Researcher: The target is a DUF2283 domain-containing protein from Methanosarcinales: MRIKVDLESDALYFRISEDPIEESEEISKGLILDYDAKGKVIGIEILDVKGKFKIEDLTGLKLELPTIAKAEA

The starting binder is a nanobody, numbered sequentially along its chain: QVQLVESGGGLVQPGGSLRLSCVASGFTFSRTSDNWFRQAPGKEREFVAGVDSVFDTIYYADSVKGRFTVSRDDAKNTVYLQMNSLKPEDTGVYYCKRYVYGRRLILWGQGTQVTVSS

A model of the two together, with the target as the first chain:
């Protein structure tokens, strides 16, 4: 997954997969979902980032993953 | 009116090269995801190559890796597809597609024919 803060466009972008964007939907003001041809969400665009966040809160990322990475029943 | 126009297609022998251009007319957009697709007669349209200006990424279908190169020239509002070592299976109509981030705008070109035949 790729994450980009673009202060010039005042946007925060997520790219979940590198597949082509087939369709896009603004599900609420300044929140856009990007879809592949199968209808899976592959990207997220958040507009008006300066109005929604302190930029300092965007300088770090903590990814909390489960302990076991392989399938477990 | 914003539109994409492909050019550079033609007839070429196996092992030859062609360079496709996709020119966007109208407003200039700096934050785009640009893709090349192709469609052979009787087959579904398939992804060929893509370039993304937000993430600075380039990616290719396995069938064209090492032979095709995608690039963009923002000053000319143009995306290129350099096709080297062409094979008969590369024959088809090549389309460019552009997604404009933030605007949810999706643009398609009309296509350019590429024929690889001896």
């Amino acid at each position: 997954m790729r994450i980009k803060v673009d202060l010039e466009s005042d946007a925060l972008y997520f790219r979940i997969s590198e597949d082509p964007i087939e369709e896009s939907e603004e599900i609420s003001k300044g929140l856009i979902l990007d879809y592949d041809a199968k209808g899976k969400v592959i990207g997220i665009e958040i507009l008006d980032v300066k109005g929604k966040f302190k930029i300092e809160d965007l300088t770090g990322l903590k990814l909390e993953l489960p302990t076991i990475a392989k399938a477990e029943a | 009116q914003v539109q994409l126009v492909e050019s550079g297609g033609g007839l070429v022998q196996p092992g030859g090269s062609l360079r496709l251009s996709c020119v966007a007319s109208g407003f200039t957009f700096s934050r785009t995801s640009d893709n090349w697709f192709r469609q052979a007669p009787g087959k579904e349209r398939e992804f060929v190559a893509g370039v993304d200006s937000v993430f600075d990424t380039i990616y290719y279908a396995d069938s064209v890796k090492g032979r095709f190169t995608v690039s963009r020239d923002d000053a000319k509002n143009t995306v290129y597809l350099q096709m080297n070592s062409l094979k008969p299976e590369d024959t088809g109509v090549y389309y460019c597609k552009r997604y404009v981030y933030g605007r949810r705008l999706i643009l398609w070109g009309q296509g350019t024919q590429v024929t690889v035949s001896s």

Modeller: Every structure and binding effect here is a computational prediction, not a measurement.

Researcher: Binder F55 lies against target R2, I3, K4, Y13, F14 and R15. Binder Y101 touches target Y13, I21 and E45 and hydrogen-bonds to R15. Do F55→Y and Y101→L together improve or spoil binding?

Modeller: They are predicted to spoil it badly, and no reliable pose emerges. The added hydroxyl may crowd a snug site, or leucine may poorly replace the ring and its hydrogen bond.

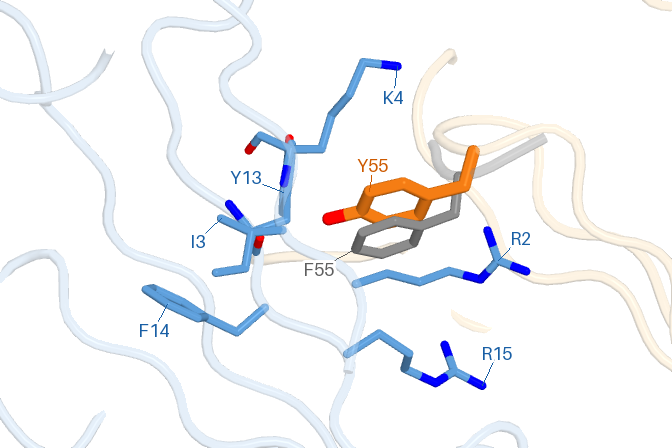
F55→Y overlaid on the earlier pose, with the old side chain gray, the new orange, and target residues including K4 and Y13 blue. These views use one predicted model apiece and draw its polar contacts as dashes; the description keeps to bonds found in a majority of the models.

Researcher: Binder G102 makes only a backbone hydrogen bond to target E45. Does G102→I leave binding intact?

Modeller: Yes, and predicted binding improves, making this the incumbent. Isoleucine keeps that bond and rests against target Y13 and L47, probably filling space that glycine leaves empty.

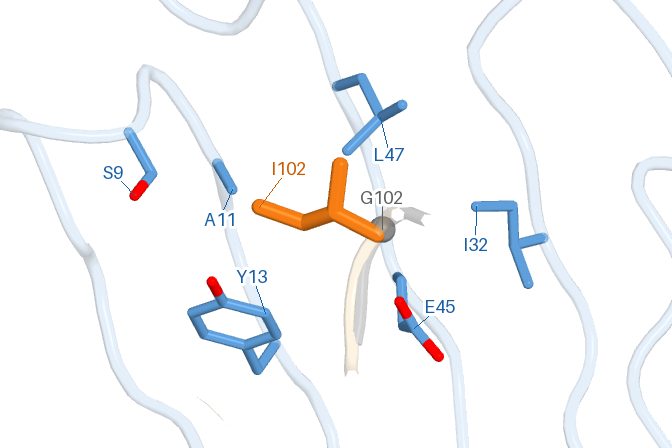
G102→I beside target Y13, E45 and L47.

Researcher: Binder D52 forms a salt bridge with target R15. What happens to affinity with D52→Y?

Modeller: Computed affinity falls sharply, with no dependable pose. A bulky, neutral ring cannot replace the charge pairing, which likely matters here.

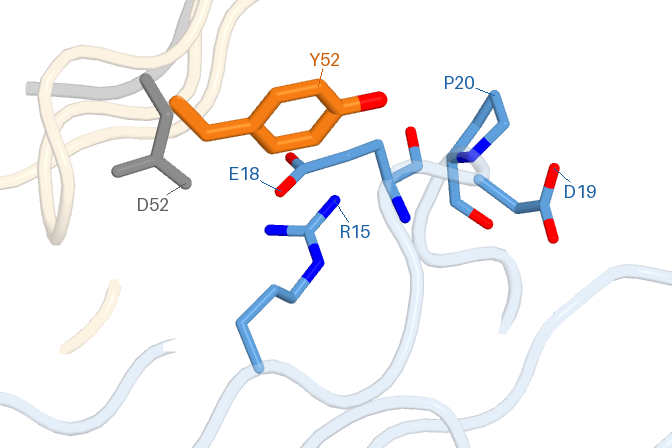
D52→Y overlaid on the earlier pose near target R15 and E18.

Researcher: Binder R31 pairs with target D6 and E8 and hydrogen-bonds to S9, while binder Y101 still bonds to target R15. R31→Q with Y101→N: good idea or bad?

Modeller: Bad; predicted binding drops steeply, and the binder cannot be placed with confidence. Losing the positive charge, the aromatic ring or both could explain it.

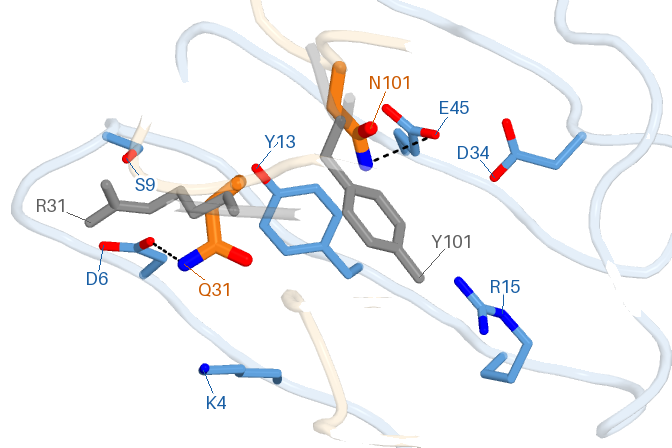
R31→Q and Y101→N with target D6, S9, Y13 and R15.

Researcher: Binder Y101 and I102 both touch target Y13. Do Y101→F and I102→V tend to help or harm binding?

Modeller: They are expected to harm it. Phenylalanine keeps the packing but lacks the hydroxyl that bonds to target R15, and valine no longer reaches target Y13. Contacts also shift elsewhere, so the cause is not isolated.

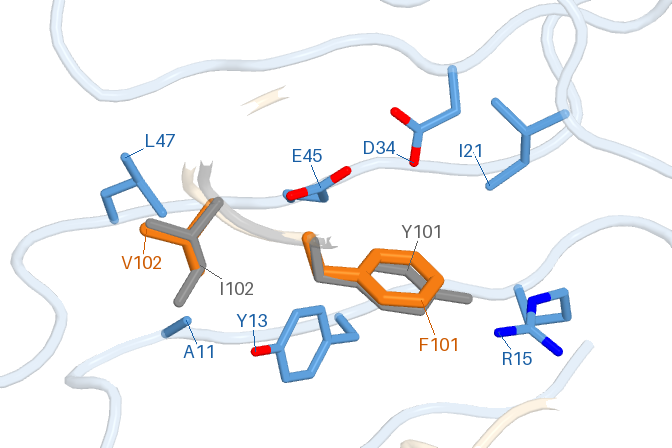
Y101→F and I102→V near target Y13, R15 and L47.

Researcher: Binder N35 touches target P20, and binder F55 spans the target strands carrying K4 and Y13. Does binding survive N35→G with F55→V?

Modeller: No, modelled binding is severely impaired, leaving no trustworthy pose. Valine is probably too small to cover both strands, though glycine might also loosen the binder.

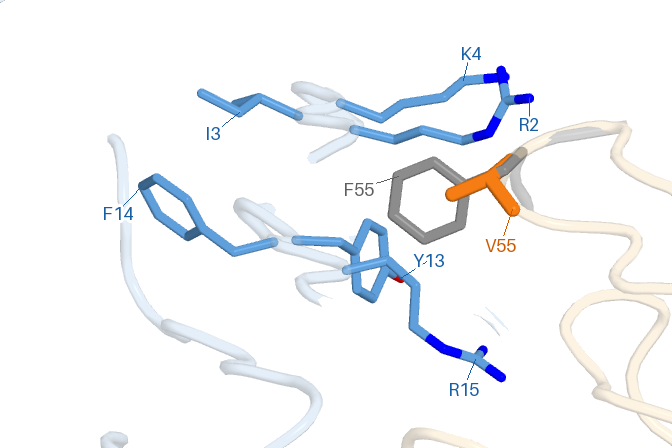
F55→V overlaid on the earlier pose beside target R2, K4 and Y13.

Researcher: Binder R104 lies along target S24, E25, E26 and I32. What does R104→L do to affinity?

Modeller: Predicted affinity holds steady, and the incumbent keeps arginine. Leucine touches the same residues, suggesting that packing matters more here than charge, despite the neighbouring glutamates.

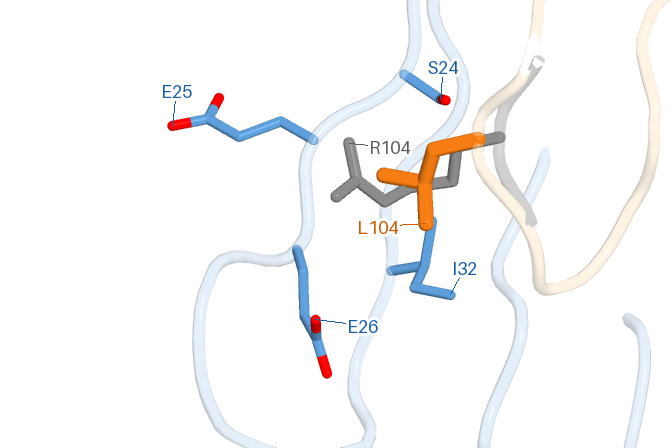
R104→L against target S24, E25, E26 and I32.

Researcher: Binder I102 rests on target Y13 and L47. Is I102→S a good move or a bad one?

Modeller: A bad one; computed binding drops. Serine hydrogen-bonds to target Y13 and keeps the E45 and L47 contacts, but presumably fills less space. An extra hydrogen bond need not repay lost packing.

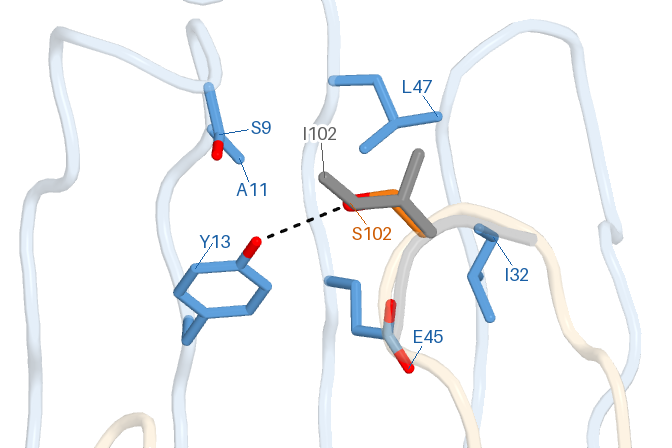
I102→S beside target Y13, E45 and L47.

Researcher: Binder Y99 touches target I21 and hydrogen-bonds to S24, D34 and E45. Does Y99→N improve or spoil binding?

Modeller: It spoils predicted binding severely. Asparagine retains only the contact with target I21. Although polar, it seems too short to reach tyrosine's hydrogen-bond partners.

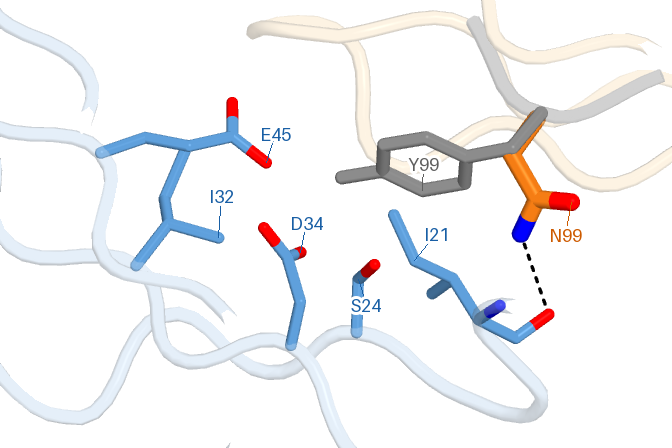
Y99→N with target I21, S24, D34 and E45.

Researcher: Binder N35 meets target P20, and binder Y101 bonds to target R15. Do N35→S and Y101→F leave binding intact?

Modeller: No, they are predicted to impair it. Serine has no stable target contact, and phenylalanine again keeps its packing without the hydrogen bond. That recurring loss suggests the hydroxyl matters, although neither variant carrying Y101→F tests it alone.

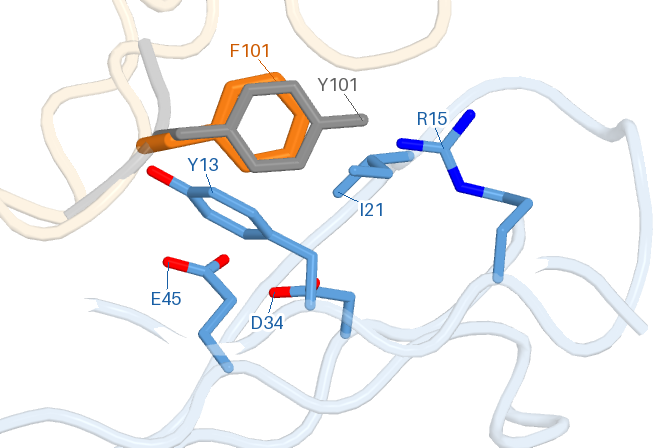
Y101→F near target Y13, R15 and I21.

Researcher: Binder S33 only grazes target R15, while binder I102 sits against target Y13 and L47. What happens to affinity with S33→E and I102→Q?

Modeller: Modelled affinity rises, and both changes enter the incumbent. Glutamate forms a salt bridge with target R15 and a hydrogen bond to the I21 backbone. Glutamine bonds to target Y13 and the S9 backbone while keeping the E45 and L47 contacts, perhaps supplying reach that serine lacks. Either change, or both, could account for the gain.

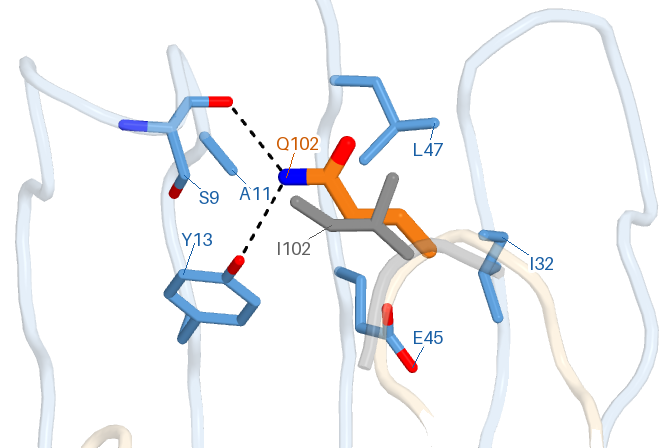
I102→Q among target S9, Y13, E45 and L47.

Researcher: Binder T57 touches target R2, and binder I58 has no persistent target contact. T57→F with I58→T: good idea or bad?

Modeller: Good; predicted affinity rises, and this becomes the incumbent. Phenylalanine covers target R2, R15 and E18, while binder Y59 gains hydrogen bonds to target R15 and the D19 backbone. Aromatic rings pack well against arginines, a plausible explanation. Binder T58 also lacks steady contact but could help indirectly.

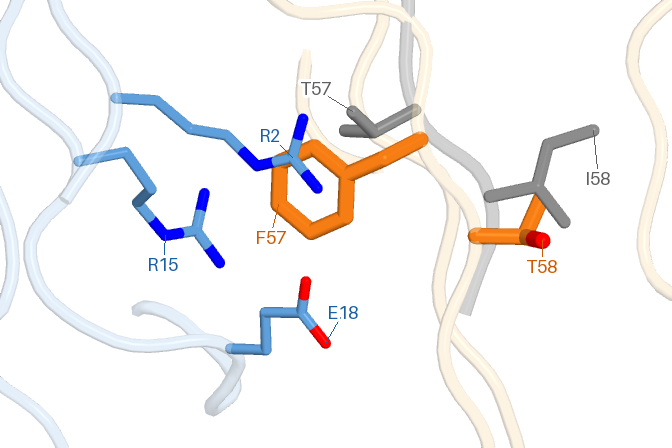
T57→F and I58→T with target R2, R15 and E18.

Researcher: Binder Y99 still bonds to target S24, D34 and E45. Does Y99→S tend to strengthen or weaken binding?

Modeller: It is expected to weaken it. Serine touches target I21 and bonds to its backbone, and binder R104 gains a salt bridge with target E26. These apparently cannot replace tyrosine's network.

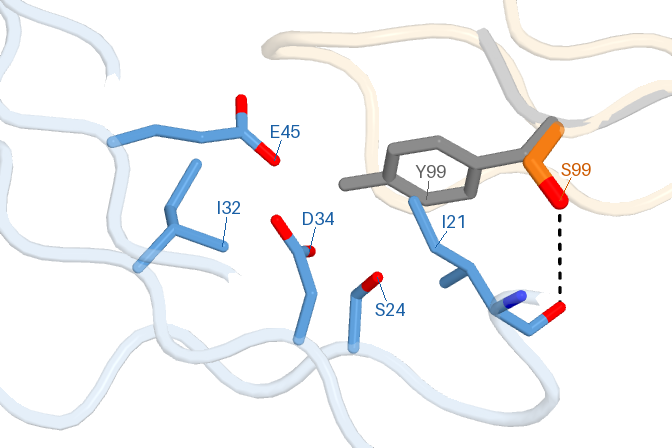
Y99→S with target I21, S24, D34 and E45.

Researcher: Binder D52 and Y59 both engage target R15, and that tyrosine also lines the target loop at E18, D19 and P20. Is binding preserved with D52→Y and Y59→Q?

Modeller: No, computed binding suffers greatly. The new tyrosine bonds to the backbone of target E18, and glutamine touches only that residue. Both positions lose target R15, as does binder F57, which probably explains much of the damage.

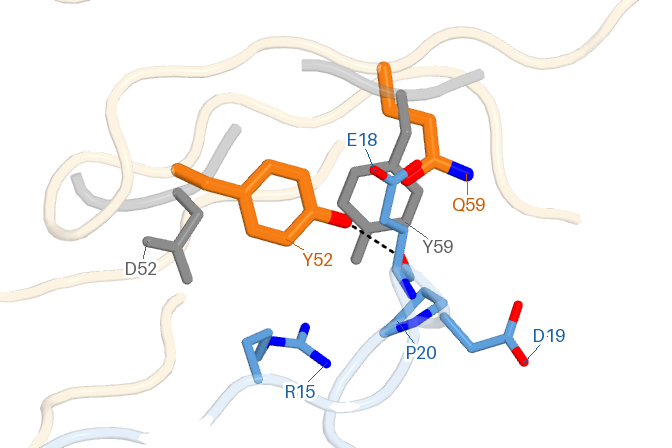
D52→Y and Y59→Q near target R15, E18, D19 and P20.

Researcher: Binder Y99 sits among target I21, S24, D34 and E45. How does affinity respond to Y99→W?

Modeller: Predicted affinity falls steeply. Tryptophan touches target I21 and D34 but makes none of tyrosine's hydrogen bonds. The site seems to need a well-placed hydroxyl, which a larger ring cannot substitute for.

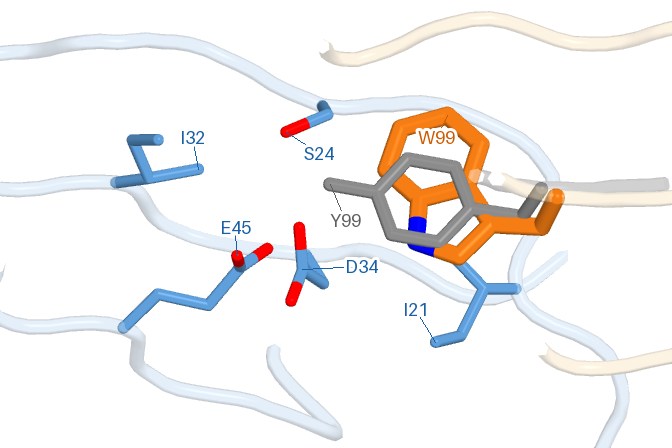
Y99→W with target I21, S24, D34 and E45.

Researcher: Binder F55 bridges the target's K4 and Y13 strands, and binder F57 covers target R2, R15 and E18. F55→Q with F57→D: good or bad for binding?

Modeller: Bad; modelled binding drops heavily. Glutamine touches only target R2 and R15, and aspartate only R2, with which it forms a salt bridge. Binder Y59 also loses its hydrogen bonds. The new charge pair probably cannot offset those losses and the reduced packing.

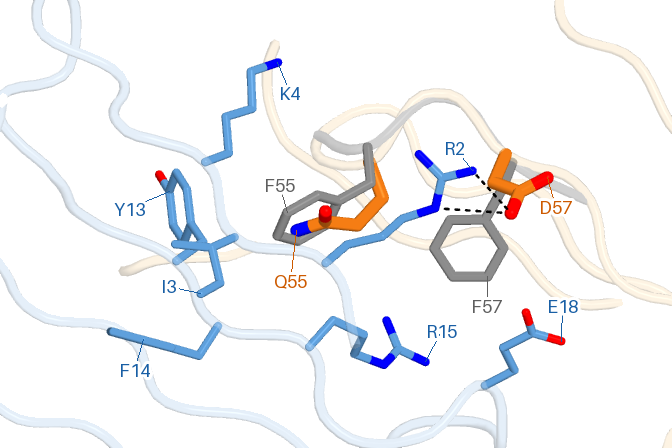
F55→Q and F57→D beside target R2, Y13, R15 and E18.

Researcher: Which design is best overall?

Modeller: The incumbent carrying S33→E, T57→F, I58→T and G102→Q, predicted to bind far better than the start: QVQLVESGGGLVQPGGSLRLSCVASGFTFSRTEDNWFRQAPGKEREFVAGVDSVFDFTYYADSVKGRFTVSRDDAKNTVYLQMNSLKPEDTGVYYCKRYVYQRRLILWGQGTQVTVSS

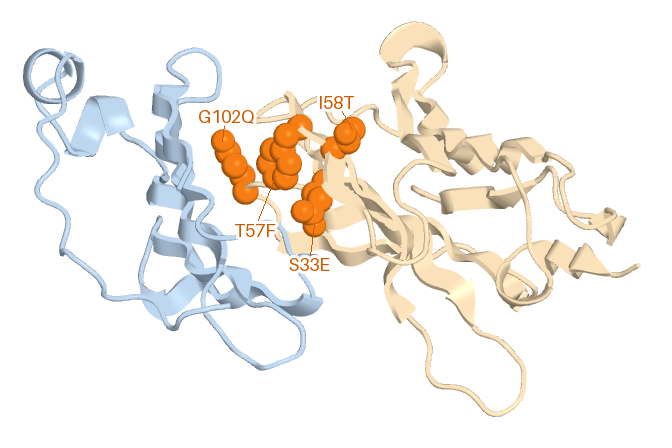
The final complex, with the target pale blue, the binder pale orange and side chains that differ from the start as orange spheres.

Researcher: What does this target want from a binder?

Modeller: The predictions favor surrounding target R15 with acidic side chains at binder positions 33 and 52 and hydrogen-bonding tyrosines at 59 and 101. They favor phenylalanines at binder 55 and 57 for broad packing, and tyrosine at 99 to reach target S24, D34 and E45. Binder 102 suits a substantial side chain: isoleucine, or glutamine when accompanied by E33. Single changes support the roles of 52, 99 and 102; the other preferences are inferred from paired changes.

Around these, binder R31 pairs with target D6 and E8, while binder 104 accepts arginine or leucine. Binder F37 and F47 against target P20, and binder K97 against target E22, remain untested. The predictions argue against replacing binder Y99, putting a bulky neutral ring at 52, leaving 102 small, or giving up the rings at 55 and 101.